A binder for this site on a MoaD/ThiS family protein from Caulobacterales faced a problem of mixed chemistry. The target's strands presented aromatic and aliphatic side chains, which favor burial, right beside loops bearing hydroxyl, amide and charged groups, which need either water or a hydrogen-bonding partner. A helical minibinder of 78 residues had to cover the first kind without stranding the second. All structures and binding effects described here were predicted by computation, and none was measured.

Target sequence: MDERRRGRELAADLRPSAGNLLRRGGAPRMISVFVPSQLTAYTGGVTRVQAQGGTVGAVLDDLDRAYPGLKFRVIDEQDRVRRHMRLFVGQEETRDVRRSIAPGEELLIFGALSGG

Starting binder sequence: QAKFSDEFYKKLRKEIRKLKKAIRKAAKKLGKGENSDEEIDAMIDMAIFLLWRKFRRENGGNPSGFTFTELYDIYKNQ

Folding the sequences together gives this model.
């Protein structure tokens, strides 16, 4: 019973050696991400996940590595946020994947009823 | 910066109860139609977000450590 490490962040056993995940400049860029209920099938039922990145797009890329296919539900091949998706950085809505995300901010993903 | 005071937490639990009652009533009406489960889920997510924004605005605008995902967890566990 030693692992409250429930998988946490996934690759706990297989840490990429100091790749792009490590701290560059001191603190890692871990961003808390809310995954809407319509998309939790991609995350195994989990609505709160962590990802690395300094922009919306970088965070979505990191999420897609952990949960293949999730990025495509949020943005299209041209990096445009889909019309039925709404993204917030903290309290501020954005449709621009180049928007910066500061440490301590959250990326919130909400879906309308498009899952259908 | 104060953590969650007893008063803040009591207000939050009260608002969560009110929200859950409102969602339950709405879900009963929507449950008569198709795709109501997904629609209800989307409504719940957005309603919790709106509650979070309202709480931040009304309670000093910046409760340390009170993120949206934390509110979501409290809502789900209450």
């Amino acid at each position: 019973m030693d692992e409250r490490r429930r998988g946490r962040e996934l690759a706990a056993d297989l840490r990429p050696s100091a790749g792009n995940l490590l701290r560059r400049g001191g603190a890692p860029r871990m961003i808390s991400v809310f995954v809407p209920s319509q998309l939790t099938a991609y995350t195994g039922g989990v609505t709160r996940v962590q990802a690395q990145g300094g922009t919306v797009g970088a965070v979505l890329d990191d999420l897609d590595r952990a949960y293949p296919g999730l990025k495509f539900r949020v943005i299209d091949e041209q990096d445009r946020v889909r019309r039925h998706m709404r993204l917030f950085v903290g309290q501020e809505e954005t449709r621009d994947v180049r928007r910066s995300i500061a440490p301590g901010e959250e990326l919130l993903i909400f879906g309308a009823l498009s899952g259908g | 910066q104060a953590k969650f005071s007893d008063e803040f937490y009591k207000k939050l639990r009260k608002e969560i109860r009110k929200l859950k009652k409102a969602i339950r009533k709405a879900a009963k009406k929507l449950g008569k139609g198709e795709n109501s489960d997904e629609e209800i889920d989307a409504m719940i997510d957005m309603a919790i977000f709106l509650l979070w924004r309202k709480f931040r605005r009304e309670n000093g605008g910046n409760p340390s450590g009170f993120t949206f995902t934390e509110l979501y967890d409290i809502y789900k566990n209450q």

In the starting model, the binder's second helix ran from the target's Leu113 and Ser37, across Phe34, Phe110, Phe88 and Leu108, to Gly90 and Gln91. Its third helix also met the target's Phe34, Leu108 and Phe110, along with Thr47, Arg48 and Glu106. A script chose the substitutions, all in the binder. Each variant was built on and compared with the best design so far, called the template.

F66L shrank a loop phenylalanine that had no persistent contact with the target. The variant ranked lower and was dropped. Leu66 made no lasting contact either, but elsewhere Asp41 left the target's Ser37, Trp52 left its Gly90, and Met46 reached its Arg86. Phe66 may have helped position the binder's helices, an indirect role that the contacts could not establish.

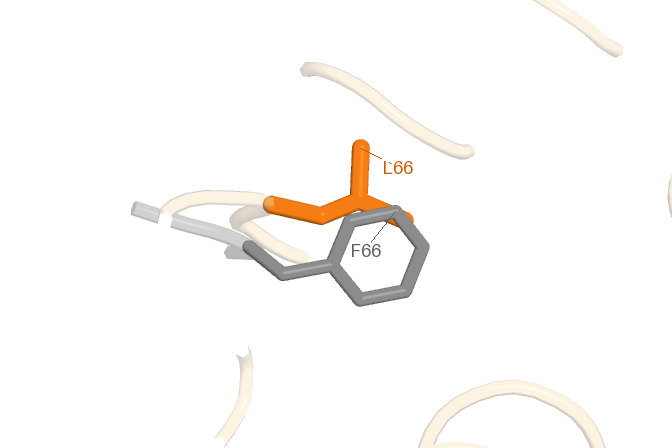
F66L, with no target residue near enough to draw; close-ups show the old side chain in gray, the new one in orange and target residues in blue. The close-ups each come from a single predicted structure, whose polar contacts are dashed; the text goes by what most predictions agree on, which may be fewer bonds.

F68I replaced a ring in the third helix that lay against the target's Phe34, Leu108 and Phe110, at a position whose backbone hydrogen-bonded to Glu106. The modelled interface deteriorated sharply. No reliable bound arrangement emerged. Isoleucine is hydrophobic too, so the likely lesson was one of shape: a shorter, branched side chain could not fill the space of a flat aromatic ring.

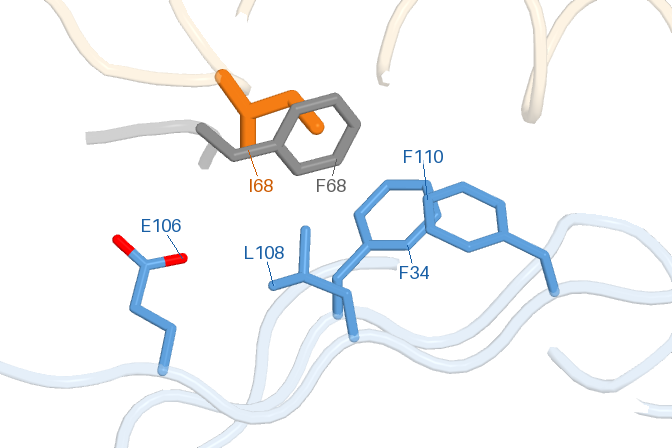
F68I with the target's Phe34, Glu106, Leu108 and Phe110.

In the second helix, R56W exchanged an arginine that only grazed the target's Gln91. The ranking hardly moved, and the template stood. Trp56 did settle against Gln91, but covering more of a polar loop residue apparently earned little.

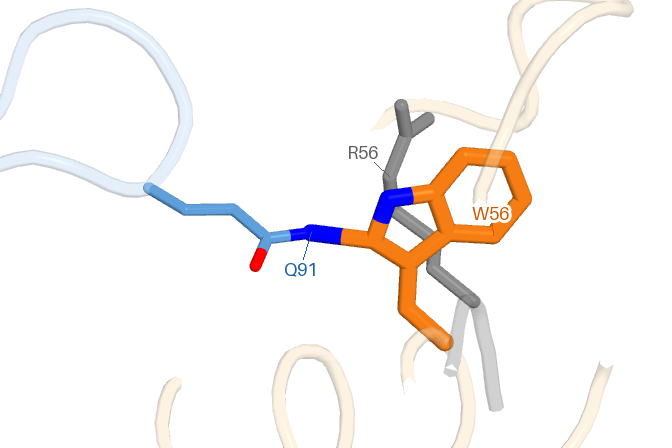
R56W beside the target's Gln91.

Ser36, early in the same helix, had no regular partner on the target when S36P was tried. Predicted binding was essentially unchanged, so serine stayed. Pro36 also remained clear of the target. Proline is often tolerated near the start of a helix, where its missing amide hydrogen matters least.

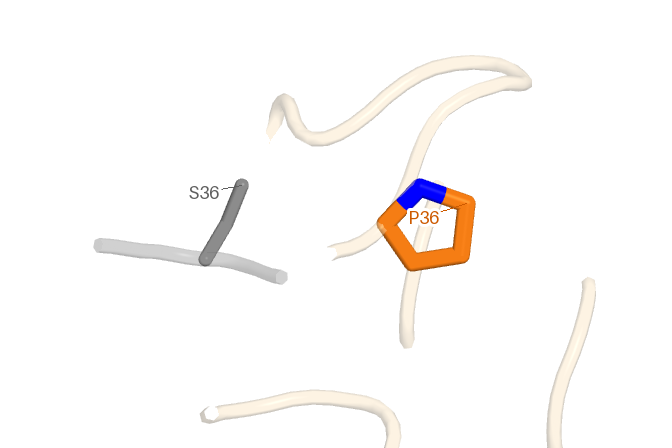
S36P, with the old binder laid onto the new pose and no target residue close enough to draw.

D45I + R53M altered two charged residues of the second helix. Asp45 had rested on the target's Phe34 and Phe110 while hydrogen-bonding to both the side chain and backbone of Ser37; Arg53 had leaned on Gln91. The pair was predicted to diminish binding greatly, and the binder could no longer be placed with confidence. Isoleucine's side chain cannot form hydrogen bonds, which made position 45 the likelier cause, although the two substitutions were not separated.

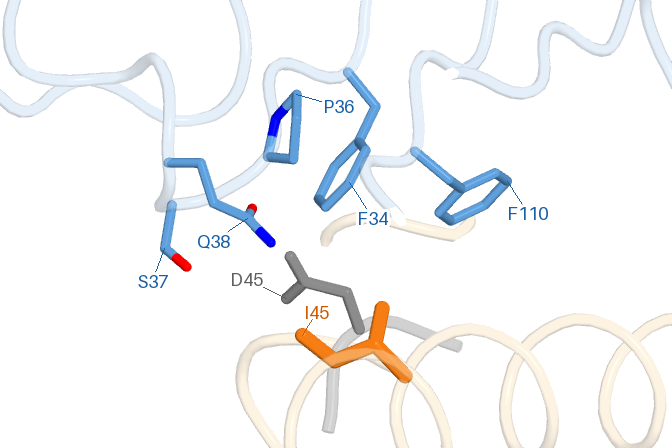
D45I with the target's Phe34, Pro36, Ser37, Gln38 and Phe110.

R53L changed only the arginine at position 53, whose partner was the target's Gln91. This variant ranked level with the template and was not adopted. Leu53 preserved the contact, suggesting that the positive charge was dispensable and adding to the suspicion that Ile45 had been the earlier problem.

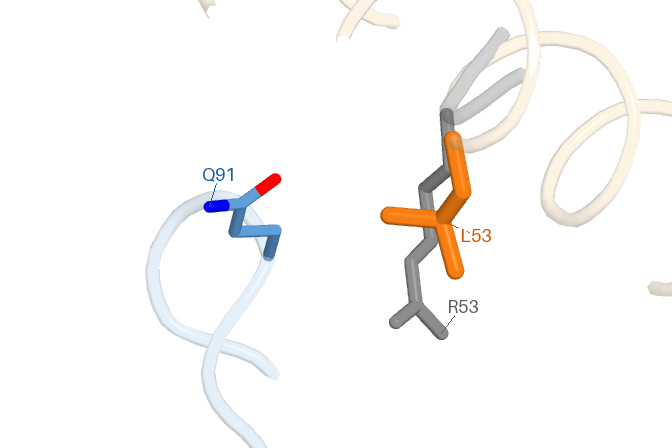
R53L next to the target's Gln91.

D45E added one methylene to the acid that touched the target's Phe34 and Phe110 and hydrogen-bonded to Ser37. The modelled interface improved, and this variant became the template. Glu45 retained those interactions and added packing against the target's Pro36 and Ser37, while the binder's Asp41 slipped off Ser37. The longer chain probably let the carboxylate reach its partners comfortably while offering more hydrocarbon to the surrounding rings.

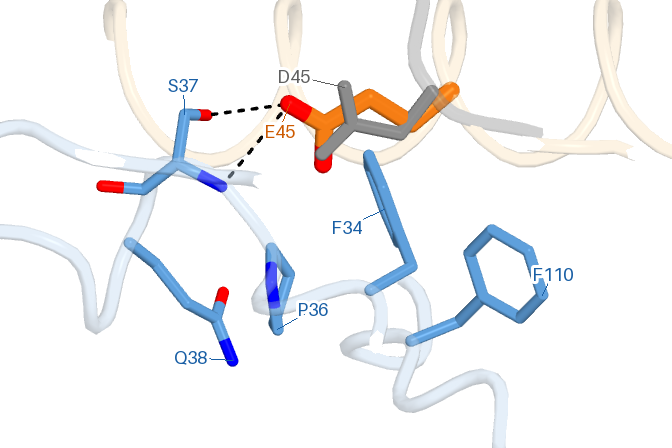
D45E with the target's Phe34, Pro36, Ser37, Gln38 and Phe110.

E45Y put an aromatic side chain in place of that glutamate, with its Ser37 hydrogen bonds and its contacts from Phe34 and Pro36 to Phe110 on the target. The variant ranked far lower, and Glu45 was retained. Tyr45 no longer packed against Ser37, yet it kept the hydrogen bonds and the other contacts. The binder's Asp41 even gained a hydrogen bond to Ser37, and Met46 reached the target's Phe88. These contacts did not explain so large a drop; perhaps a bulky, neutral phenol was a poor substitute for a flexible carboxylate.

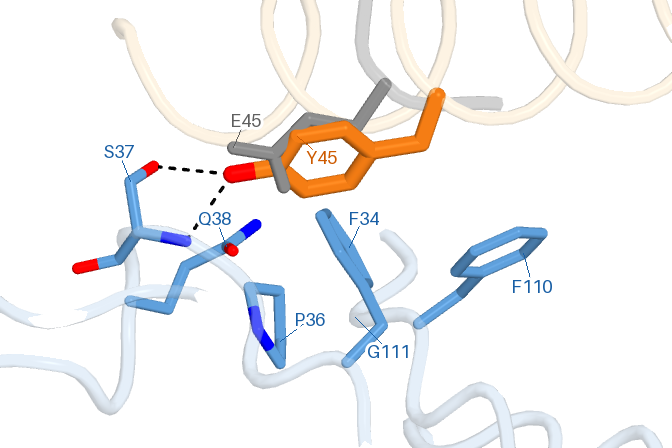
E45Y with the target's Phe34, Pro36, Ser37, Gln38, Phe110 and Gly111.

A42I + T69F enlarged one residue in each contacting helix. Ala42 had just brushed the target's Gln38, Gly111 and Leu113, whereas Thr69 had touched Arg48 and hydrogen-bonded to Glu106 through backbone and side chain. Together they were predicted to boost binding, and both entered the template. Ile42 nestled against the target's Gln38, Gly111, Ala112 and Leu113, and Phe69 spread over Ser32, Val33, Phe34, Arg48, Glu106 and Leu108. The binder's Asp41 returned to Ser37, but the hydrogen bonds from positions 68 and 69 to Glu106, Thr67's contact with it, and the salt bridge from Asp73 to the target's Arg48 were lost. Added burial seemed to outweigh these polar interactions, though neither substitution could be credited alone.

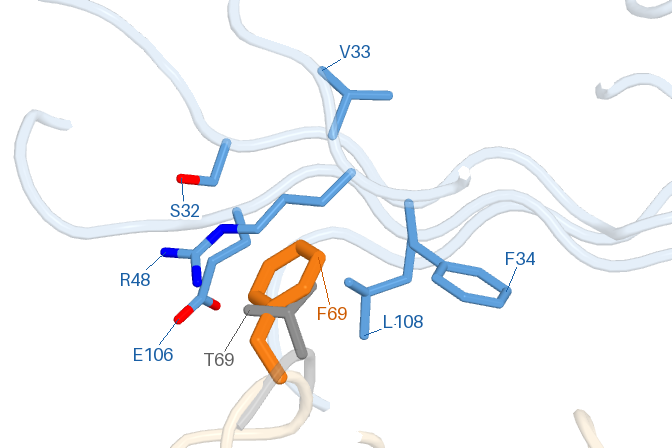
T69F with the target's Ser32, Val33, Phe34, Arg48, Glu106 and Leu108.

E45I + Y72H removed the glutamate bonded to the target's Ser37 and a third-helix tyrosine that lay on its Phe34. The ranking fell steeply, and the model gave no trustworthy complex. Ile45 had now appeared in two such variants, consistent with a need for a hydrogen-bond acceptor there. The smaller, more polar His72 could also have contributed.

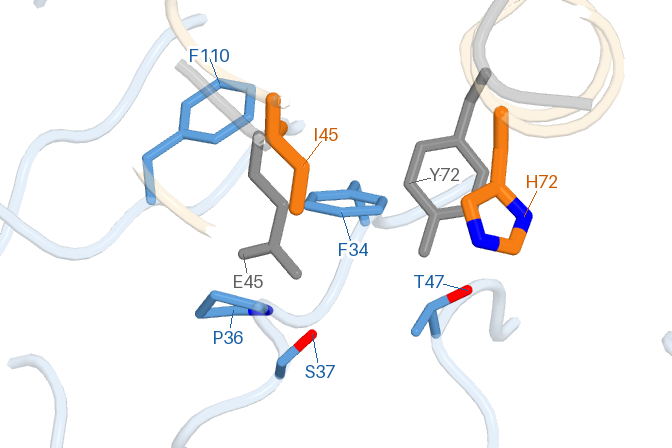
E45I + Y72H, laid onto the earlier design's pose, with the target's Phe34, Pro36, Ser37, Thr47 and Phe110.

In E38L + F68R, the residues replaced were the binder's Glu38, which contacted the target's Gln38, and Phe68, seated on Phe34, Leu108 and Phe110. Predicted binding diminished severely, with no dependable placement of the binder. Arginine would have carried a charge into a hydrophobic patch at a position already shown to be sensitive. The share owed to Leu38 remained unknown.

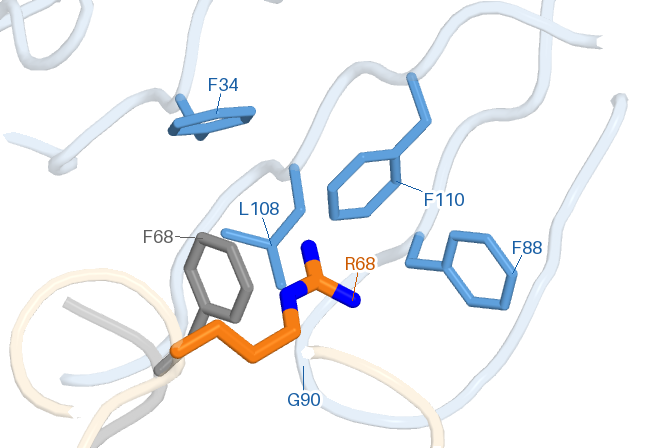
F68R, laid onto the earlier design's pose, with the target's Phe34, Phe88, Gly90, Leu108 and Phe110.

W52Y trimmed the second-helix tryptophan that covered the target's Gly90 and Gln91. The modelled interface was about as good as before, and tryptophan stayed. Tyr52 only skimmed Gln91, so close coverage of this loop appeared to contribute little.

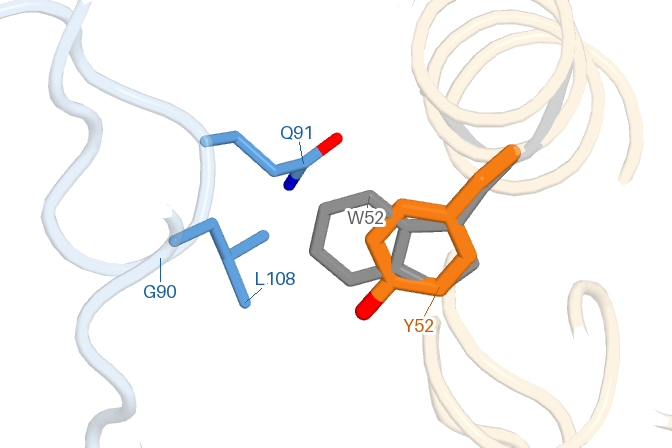
W52Y with the target's Gly90, Gln91 and Leu108.

R56L + F68E combined a change at Arg56, by now resting on the target's Gln91, with another at the ring that met Phe34, Leu108 and Phe110. This variant ranked far below the template and yielded no credible binding geometry. Since position 56 had accepted tryptophan, Glu68 was the stronger suspect: it removed the aromatic surface, and burying a carboxylate among hydrocarbons is costly.

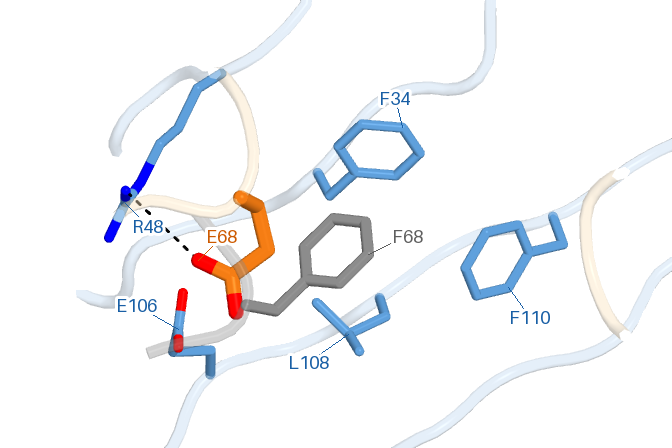
F68E with the target's Phe34, Arg48, Glu106, Leu108 and Phe110.

E39Q + D73N turned two acids into amides. Glu39 had lain against the target's Leu113, and Asp73 had made only a glancing contact with its Leu10. No real change in binding was predicted, and neither was kept. Gln39 still met Leu113, Asn73 had no stable partner, and Asp41 drifted from the target's Ser37. Neither charge seemed important, which fitted the earlier loss of Asp73's salt bridge.

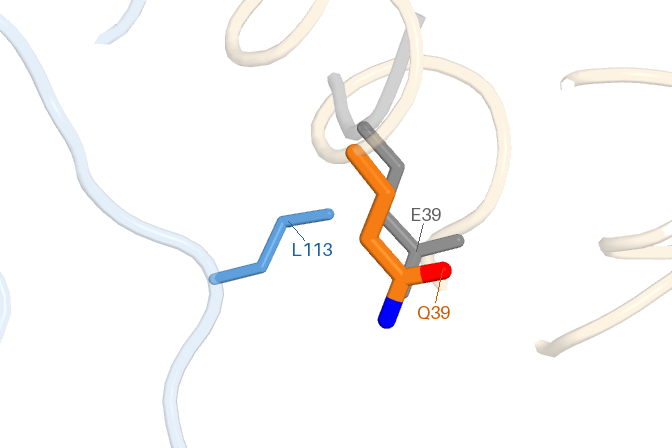
E39Q beside the target's Leu113.

R53L was tried again on the newer template, where Arg53 both touched the target's Gln91 and hydrogen-bonded to its backbone. The two designs ranked about equally, leaving arginine in place. Leu53 kept the packing without the hydrogen bond, and the binder's Phe49 lost contact with Gln91. A hydrogen bond at the rim may be worth little when water can replace it.

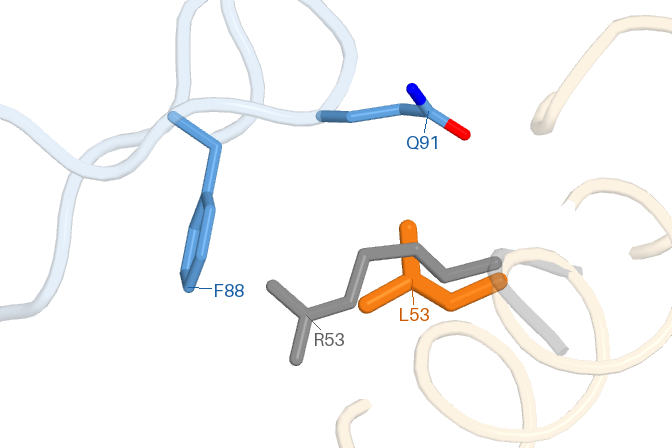
R53L with the target's Phe88 and Gln91.

E45G + R56H deleted the side chain that joined the target's Ser37, Pro36, Phe34 and Phe110, and replaced the arginine on its Gln91. The modelled interface deteriorated badly. His56 maintained the Gln91 contact, but Gly45 retained only a faint touch on Phe110, and the binder's Glu38 and Asp41 came away from the target's Gln38 and Ser37. Losing the Ser37 hydrogen bonds was the probable cause, possibly compounded by glycine's tendency to loosen a helix.

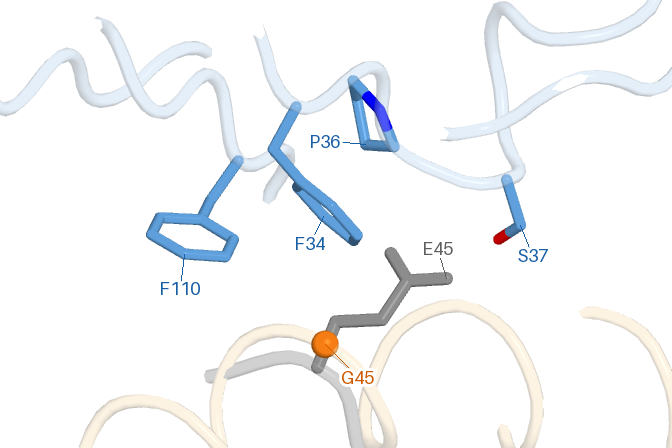
E45G with the target's Phe34, Pro36, Ser37 and Phe110.

E39L placed a hydrophobic residue where glutamate had rested on the target's Leu113. Binding was predicted to stay much the same, and the template was unchanged. Leu39 took over the contact while the binder's Met43 lost its own with Leu113, so one contact may simply have offset another.

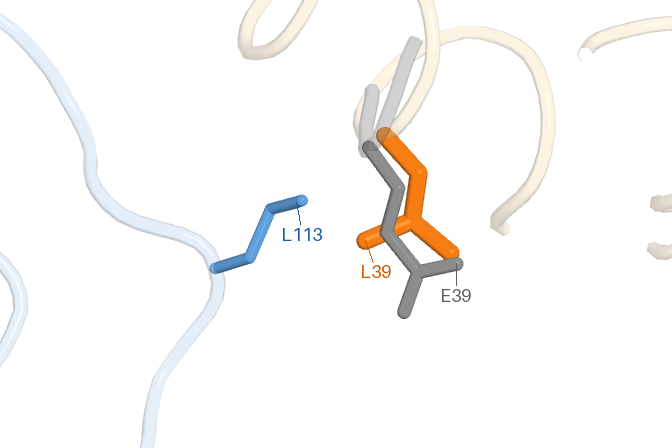
E39L next to the target's Leu113.

The best design overall carried A42I + D45E + T69F. It ranked far higher than the starting binder, and its interface was predicted with confidence.

Final binder sequence: QAKFSDEFYKKLRKEIRKLKKAIRKAAKKLGKGENSDEEIDIMIEMAIFLLWRKFRRENGGNPSGFTFFELYDIYKNQ

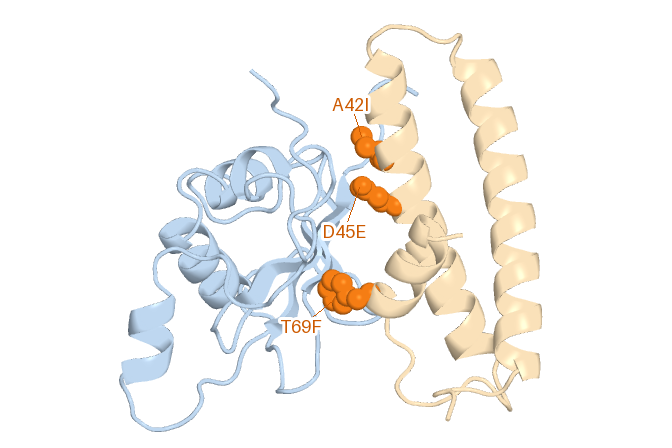
The final complex, with the target in pale blue, the binder in pale orange and the side chains that differ from the start as orange spheres.

For this target, the predictions favored a hydrophobic core with one well-placed acid beside it. Binder position 68 called for an aromatic ring against the target's Phe34, Leu108 and Phe110. Position 45 did best with glutamate, ahead of aspartate, hydrogen-bonding to the side chain and backbone of the target's Ser37. Ile42, against the target's Gly111 to Leu113, and Phe69, across its Ser32 to Phe34, were favored as a pair, even at the cost of polar contacts. The binder's Met46 and Phe49 completed the core over the target's Phe88 and Phe110 but were never varied.

Binder positions 36, 39, 52, 53, 56 and 73 each accepted a substitution with little predicted effect, and extra packing on the target's Gln91 brought no evident gain. The predictions argued against isoleucine at 68, tyrosine at 45 and leucine at 66, even though that last position lay off the interface. On the less direct evidence of paired substitutions, they also disfavored a charge at 68 and isoleucine or glycine at 45.